User: The target is an ArpU family phage transcriptional regulator from Clostridium.

Target sequence: MDYIREATEYLKSYSYLKGEEKELEEKIQEIEEELLNVKEIHYSDMPTGSNRNRPDDELVNTIFRLDKCKNKLDSMREDMKKIVLSLNKLPPYERDVLTYYYIDGIRDFSLYEKLRCSERKFYSDKAKIIRKFAIQLFGIEVIY

Starting nanobody, numbered sequentially: EVQLVESGGGLVQAGGSLRLSCVASGINFGIFAMAWYRQPPGNERDWVATIGFSGPTYADSVKGRFTVSRDNAKNTLYLQMNSLEPEDTATYYCWDNRRKIWGQGTLVTVSS

Folding the sequences together gives this model.
Amino acid sequence: MDYIREATEYLKSYSYLKGEEKELEEKIQEIEEELLNVKEIHYSDMPTGSNRNRPDDELVNTIFRLDKCKNKLDSMREDMKKIVLSLNKLPPYERDVLTYYYIDGIRDFSLYEKLRCSERKFYSDKAKIIRKFAIQLFGIEVIY
Amino acid sequence: EVQLVESGGGLVQAGGSLRLSCVASGINFGIFAMAWYRQPPGNERDWVATIGFSGPTYADSVKGRFTVSRDNAKNTLYLQMNSLEPEDTATYYCWDNRRKIWGQGTLVTVSS
């Protein structure tokens, strides 16, 4: 019986995921720069015939960390894609009601101006639309 | 600590243009909904523009003349104001919707 609350939390998670996506993208860029430095050390470090496993270990570790971050980023992007696809099944007004309120977190009077509706109409519509969204998202039967 | 600092205000002739900037410091909040508001002298704050999930939206009084945008790499929100009118005279404020914080404001004066 928590399907409306779970749909609401799913919508709210989009803003969190988007913030984490940006942080993870920045981390990946840092690791990619580190990878270039490790490769450069590997080339410049070998004036003799003896092999050194330490640069190769750092290279493997850096590649592993990079792959782990990229896989996490891909997973987060799939979650965000599912949210957007489910929202796009709604008519534009209904989608805007949910996205302005739950994703953008807009609570002031500009919300009603954007939607060209009264505060009372907005909250009445939102209650109906979140139930419709939950049905579409989870494929569940909502009891009225 | 998150802070918002507006700049780019000033005196401009009617029909002129200004570009306002709002720099966010302390964190990567430029990816969430951000807005511009303005407070005309002796009046309450009015909404001007928002950039969020569905892209930019504008108050009717500024549509076609103002453009909101952002550069997430620089944590900066912009407001390009064209075809300025004396009615646009106000202190312009940046608003971070997630953290519910205001900037200090930048004064725009449009003379006729």
């Amino acid at each position: 019986m928590d399907y409306i609350r779970e749909a609401t939390e799913y919508l709210k998670s989009y803003s969190y995921l988007k913030g984490e996506e940006k942080e993870l993208e920045e981390k990946i860029q840092e690791i990619e720069e580190e990878l270039l430095n490790v490769k450069e050390i590997h080339y410049s470090d070998m004036p003799t015939g003896s092999n050194r496993n330490r640069p190769d270990d750092e290279l493997v570790n850096t590649i592993f960390r990079l792959d782990k971050c990229k896989n996490k980023l891909d997973s987060m992007r799939e979650d965000m894609k599912k949210i957007v696809l489910s929202l796009n099944k709604l008519p534009p007004y209904e989608r805007d009601v949910l996205t302005y309120y739950y994703i953008d977190g807009i609570r002031d009077f500009s919300l009603y101006e954007k939607l060209r509706c009264s505060e009372r109409k907005f909250y009445s519509d939102k209650a109906k639309i979140i139930r419709k969204f939950a049905i579409q998202l989870f494929g569940i039967e909502v009891i009225y | 600590e998150v802070q918002l600092v507006e700049s780019g205000g000033g005196l401009v002739q009617a029909g002129g243009s200004l570009r306002l900037s709002c720099v966010a410091s302390g964190i990567n909040f430029g990816i969430f909904a951000m807005a511009w508001y303005r407070q005309p002298p002796g009046n309450e704050r009015d909404w001007v523009a928002t950039i969020g999930f569905s892209g930019p939206t504008y108050a009717d009084s500024v549509k076609g003349r103002f453009t909101v945008s952002r550069d997430n790499a620089k944590n900066t929100l912009y407001l390009q104001m064209n075809s300025l009118e004396p009615e646009d005279t106000a202190t312009y404020y940046c608003w971070d919707n997630r953290r519910k914080i205001w900037g200090q404001g930048t004064l725009v004066t449009v003379s006729s």

Advisor: All structures and binding changes here are computed predictions, not experimental observations.

User: What is the expected effect of asparagine in place of the binder's Gly52, in CDR2?

Advisor: It is expected to diminish binding. Neither the starting design nor the mutant docks convincingly, so contacts cannot explain why. The starting design remains the parent.

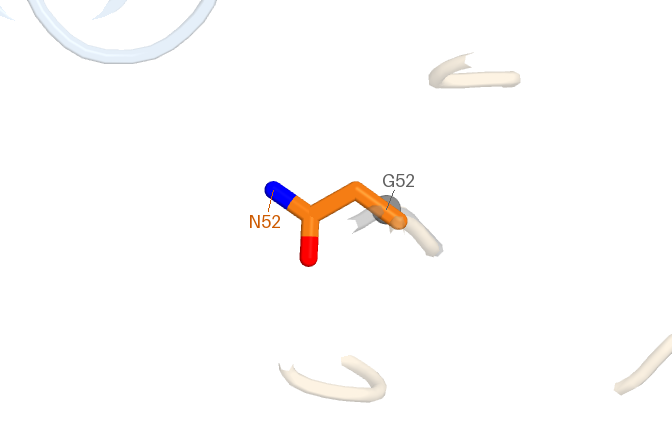
Asparagine in place of Gly52, with the old side chain gray, the new orange, and no target residues (otherwise blue) close enough to draw. Only one of the repeated predictions is pictured each time, with dashes for its possible hydrogen bonds; a bond that most other predictions lack is treated as absent in the text.

User: Is binding preserved, improved or reduced with leucine in place of Phe53 and aspartate in place of Thr57, both in CDR2?

Advisor: Reduced, in the prediction. The placement is still uncertain, and neither mutation can be singled out.

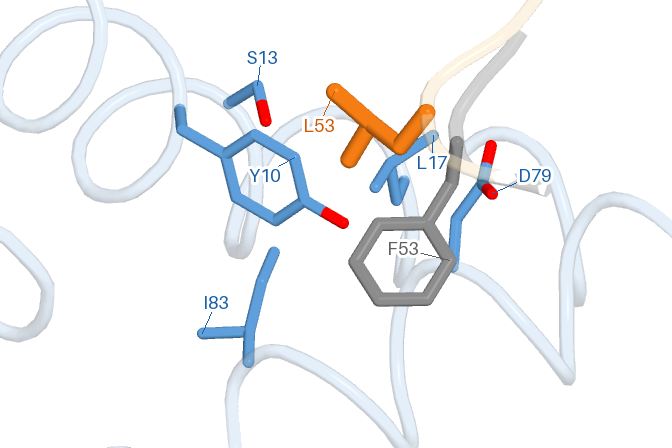
Leucine in place of Phe53, with target Tyr10, Leu17 and Ile83.

User: Does glutamate in place of Phe53 make a weaker binder?

Advisor: Yes, it is predicted to be weaker. A charge replaces an aromatic ring, but there are no trustworthy contacts to interpret. The parent stays.

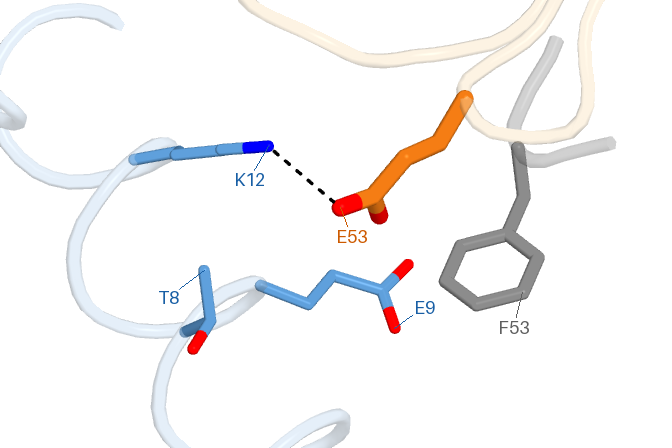
Glutamate in place of Phe53, with target Thr8, Glu9 and Lys12.

User: Do tyrosine in place of Phe32, in CDR1, and serine in place of Thr50, in CDR2, improve recognition?

Advisor: Yes, predicted recognition improves greatly, and a credible complex emerges. Tyr32 rests against target Ser15, while Ser50 hydrogen-bonds to target Lys114. The added hydroxyl may suit a polar neighbor, and the smaller serine may fit more easily, but the credit cannot be divided. This mutant becomes the parent.

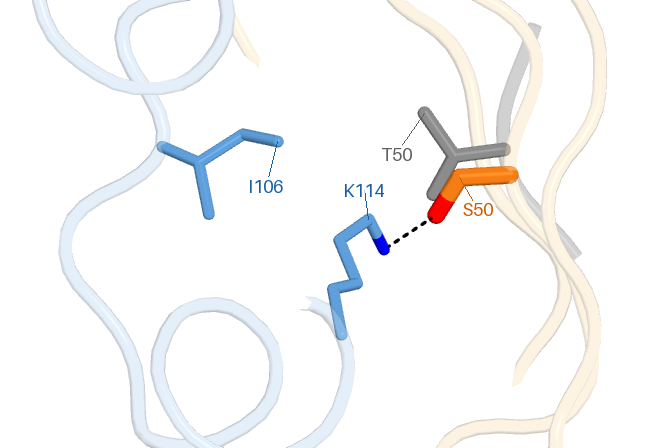
Serine in place of Thr50, with target Ile106 and Lys114.

User: Is glycine in place of Ala33, in CDR1, an improvement on that parent?

Advisor: No, a large predicted step backward. The alanine sits against target Asp104, and without it the binder has no reliable placement. Losing the methyl group may both leave a gap and loosen the backbone.

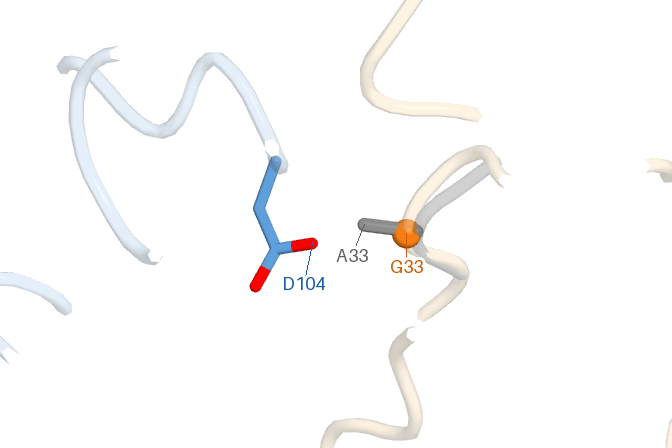
Glycine in place of Ala33, with target Asp104.

User: Is aspartate in place of Phe53 enhancing, neutral or detrimental for affinity?

Advisor: Strongly detrimental, as modelled. In the parent, Phe53 nestles among target Tyr14, Leu87, Thr99 and Ile103, and its backbone hydrogen-bonds to target Asp104. The mutant no longer docks convincingly, plausibly because a short, charged side chain is ill suited to this largely hydrophobic patch.

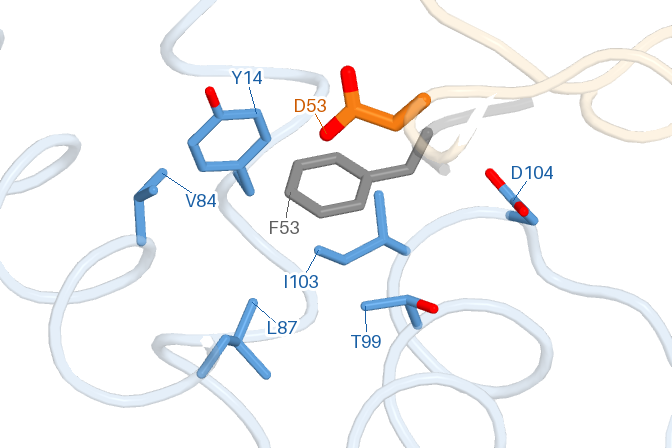
Aspartate in place of Phe53, with target Tyr14, Leu87, Thr99 and Ile103.

User: What should I expect from lysine in place of Tyr32 together with leucine in place of Phe53?

Advisor: Sharply diminished binding is expected. The rings that meet target Ser15 and the hydrophobic patch are both gone, and the docking becomes uncertain. Either loss could be responsible.

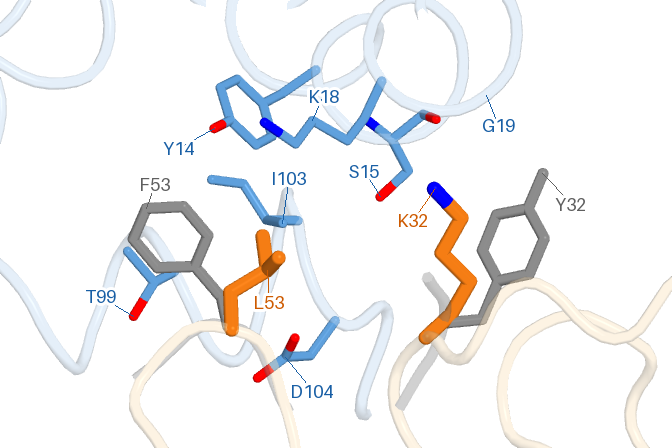
Lysine in place of Tyr32 and leucine in place of Phe53, with target Tyr14, Ser15 and Ile103.

User: How does binding fare with tyrosine in place of Ile31, in CDR1?

Advisor: It is predicted to improve. Like the isoleucine, Tyr31 lies against target Lys18 and Gly19, and its backbone adds a hydrogen bond to target Ser15, although binder Ser54 loses one to target Thr99. A flat ring may better cover the helix where glycine leaves room. This is the new parent.

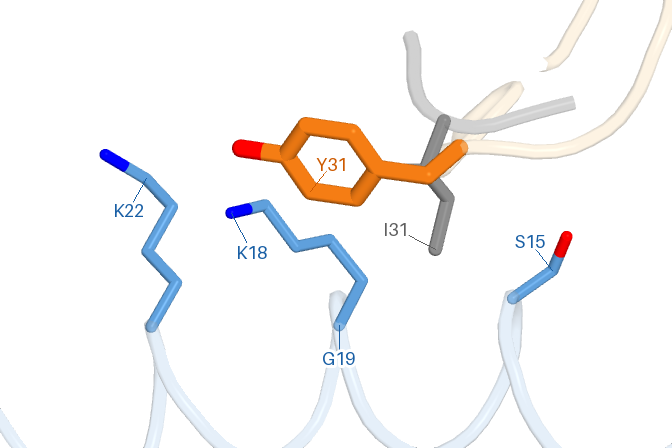
Tyrosine in place of Ile31, with target Ser15, Lys18 and Gly19.

User: Does valine in place of Thr57 weaken binding?

Advisor: Yes, the prediction is weaker binding. Threonine only grazes target Tyr100 and Lys114, whereas valine presses against both. Binder Phe53 also reaches target Val84 and Ser54 regains its bond, but Tyr31 loses its bond to target Ser15. That loss, or removing a hydroxyl near a lysine, may outweigh the gains. Threonine stays.

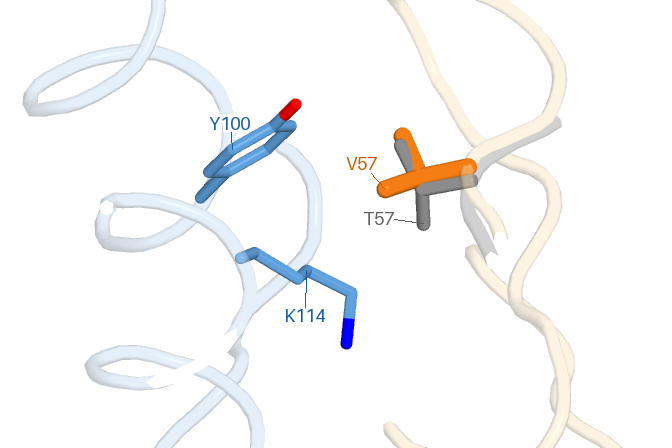
Valine in place of Thr57, with target Tyr100 and Lys114.

User: Does phenylalanine in place of Tyr31 improve recognition?

Advisor: No, predicted recognition is about the same. Phenylalanine keeps the same contacts with target Ser15, Lys18 and Gly19, suggesting that the ring matters more than the hydroxyl. Elsewhere, binder Tyr37 meets target Asp108, while binder Asn97 loses its hydrogen bonds to the target backbone. The parent keeps tyrosine.

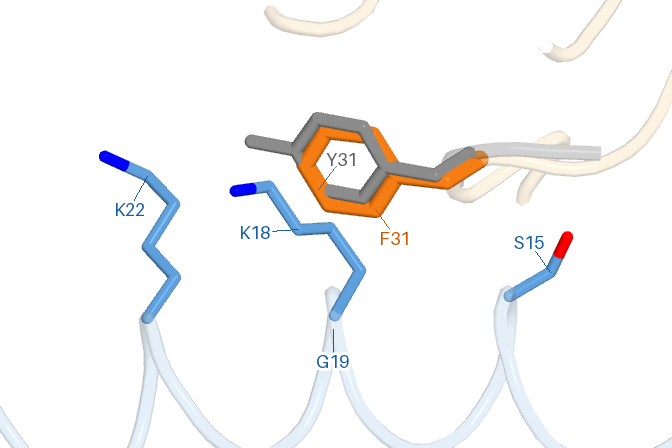
Phenylalanine in place of Tyr31, with target Ser15, Lys18 and Gly19.

User: Does isoleucine in place of Phe53 improve on the parent?

Advisor: No, it is computed to be a major step backward. The ring's contacts with target Tyr14, Leu87, Thr99 and Ile103 give way to an unreliable placement. Hydrophobicity alone seems insufficient here; the patch probably needs the ring's size and flat shape.

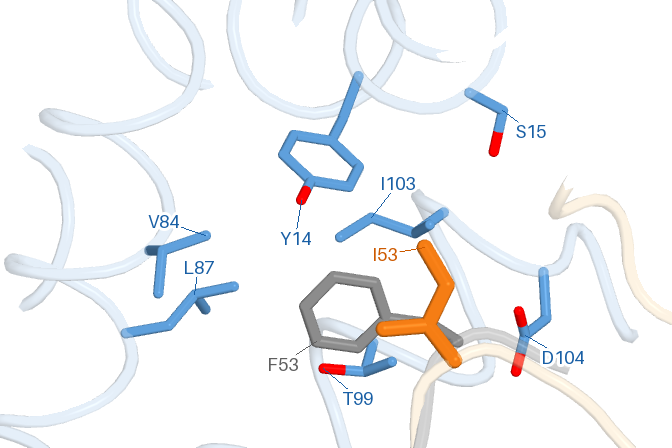
Isoleucine in place of Phe53, with target Tyr14, Leu87, Thr99 and Ile103.

User: How would you classify arginine in place of Ser50?

Advisor: As highly detrimental to predicted affinity. Arginine trades serine's bond to target Lys114 for contact with target Ile106, a salt bridge to Asp108 and a hydrogen bond to Ser110. However, the binder's framework Trp47 loses contact with target Glu113 and Lys114. The long side chain may disturb the surrounding fit more than its new bonds repay.

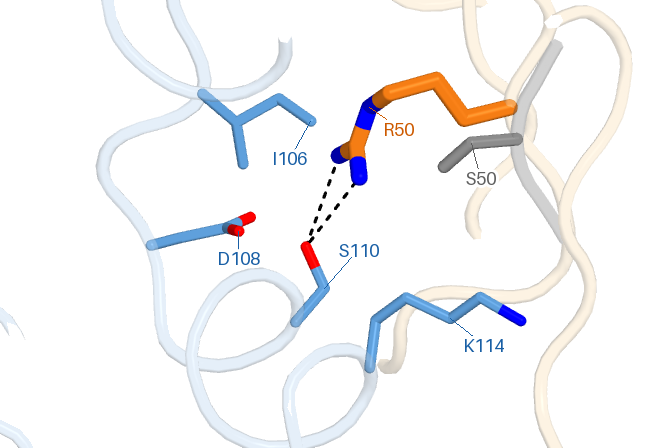
Arginine in place of Ser50, with target Ile106, Asp108, Ser110 and Lys114.

User: What is the expected effect of glycine in place of Tyr31 plus glutamine in place of Ala33?

Advisor: Binding is expected to fall steeply, with no dependable docking. Glycine removes the ring covering target Lys18 and Gly19, and glutamine may crowd target Asp104. Their effects cannot be separated.

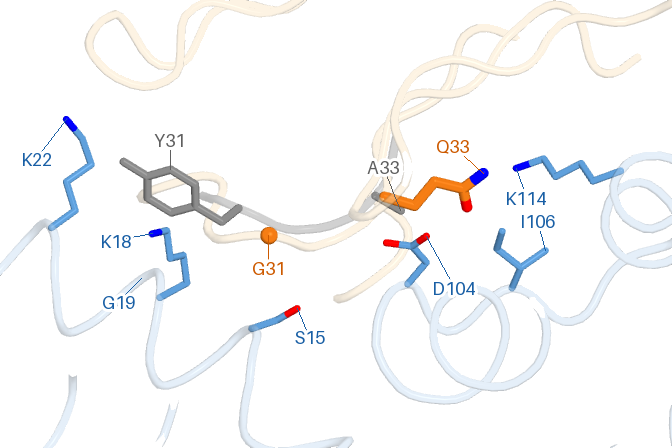
Glycine in place of Tyr31 and glutamine in place of Ala33, with target Lys18, Gly19 and Asp104.

User: Is binding preserved, improved or reduced with glycine in place of Lys100, in CDR3?

Advisor: Greatly reduced, by prediction. The lysine hydrogen-bonds to the backbone of target Gly105, and the mutant finds no convincing position. One bond may not explain so much; glycine could also make the loop too flexible.

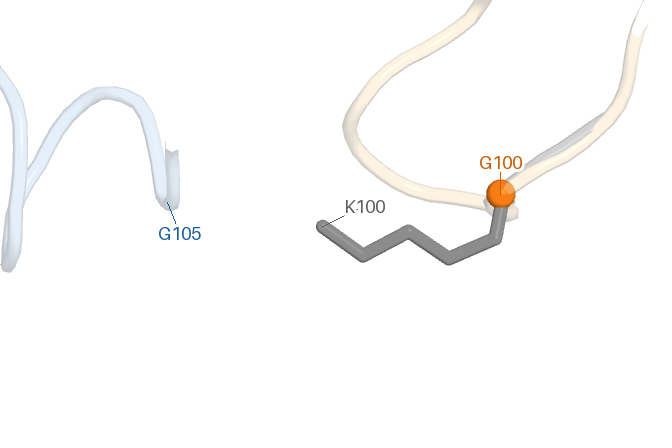
Glycine in place of Lys100, with target Gly105.

User: Does aspartate in place of Ser50 make the binder weaker?

Advisor: Yes, much weaker in the prediction. Serine's bond to target Lys114 is not replaced by any reliable contact. Although aspartate could in principle pair with lysine, this site seems to prefer a small, uncharged group, which also fits the arginine result.

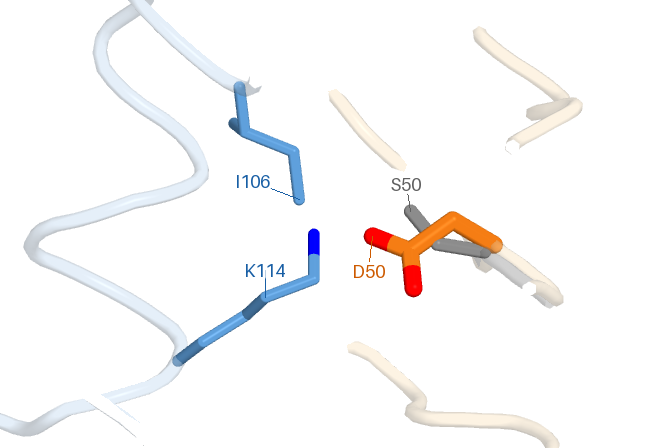
Aspartate in place of Ser50, with target Ile106 and Lys114.

User: Does tyrosine in place of Asn97, in CDR3, improve recognition?

Advisor: Yes, modelled recognition improves. Asparagine's hydrogen bonds to the backbone of target Asp104 and Gly105 are exchanged for a ring lying against target Ile106. Binder Thr57 gains a hydrogen bond to target Lys114, while binder Lys100 loses its bond to Gly105, so that bond appears dispensable. Covering the hydrophobic isoleucine may be worth more than the lost polar contacts. This mutant becomes the parent.

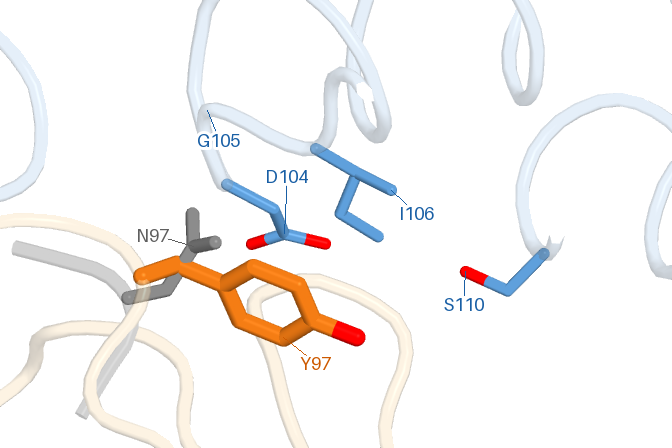
Tyrosine in place of Asn97, with target Asp104, Gly105 and Ile106.

User: Is a mutant with asparagine in place of Phe53 and serine in place of Thr57 an improvement?

Advisor: No, it is predicted to be far worse. The parent's ring in the hydrophobic patch and its threonine bonded to target Lys114 are both replaced, and the docking turns doubtful. Earlier mutants make Phe53 the likelier cause, but this pair does not isolate it.

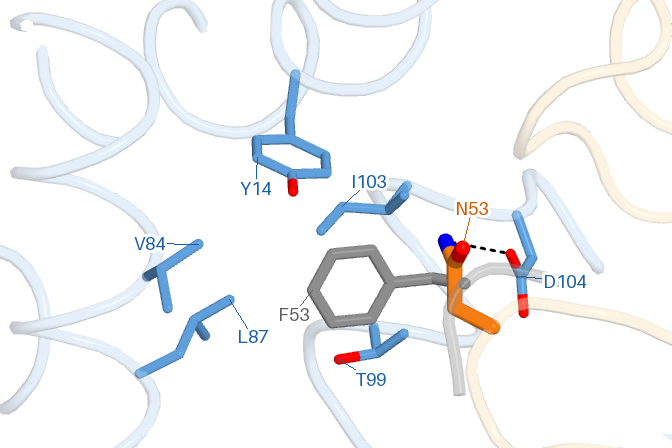
Asparagine in place of Phe53, with target Tyr14, Leu87, Thr99 and Ile103.

User: Is glycine in place of Ser54, in CDR2, enhancing, neutral or detrimental?

Advisor: Roughly neutral for predicted affinity. Serine only brushes target Asp96 and Thr99, and glycine makes no lasting contact, so little seems to be at stake. The parent is kept.

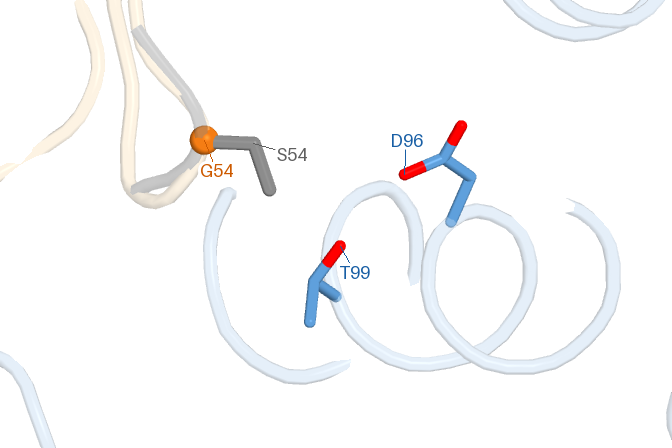
Glycine in place of Ser54, with target Asp96 and Thr99.

User: Which design is best overall?

Advisor: The one carrying Tyr31, Tyr32, Ser50 and Tyr97. It is predicted to bind far better than the starting design, with moderate confidence in its interface.

Its sequence: EVQLVESGGGLVQAGGSLRLSCVASGINFGYYAMAWYRQPPGNERDWVASIGFSGPTYADSVKGRFTVSRDNAKNTLYLQMNSLEPEDTATYYCWDYRRKIWGQGTLVTVSS

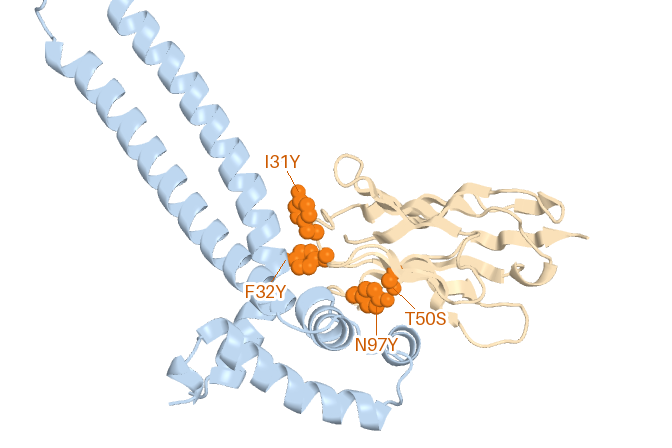
The final complex, with the target pale blue, the binder pale orange and side chains that differ from the start as orange spheres.

User: What does this target want from a binder?

Advisor: The predictions favor aromatic rings on its helices and neighboring loop. Binder Phe53 occupies the patch formed by target Tyr14, Leu87, Thr99 and Ile103, and every mutant replacing it fares worse. Position 31 suits tyrosine or phenylalanine over target Lys18 and Gly19, and Tyr97 covers target Ile106. Tyr32 meets target Ser15, though its own contribution is never isolated.

Between the rings, small side chains are favored: Ala33 against target Asp104, and the hydroxyls of Ser50 and Thr57 toward target Lys114. The framework also takes part, though untested by mutation. Its Trp47 lies against target Phe109, Ser110, Glu113 and Lys114, and its Tyr37 hydrogen-bonds to target Asp108. Binder Asp60 forms a salt bridge with target Arg116, although the like-charged binder Lys63 sits nearby.

The predictions argue against charge at binder position 50, losing the ring at 53, valine at 57, and glycine at 33 or 100, whereas 54 tolerates glycine. They give no reason to pursue an extra salt bridge or more packing at the expense of the surrounding fit.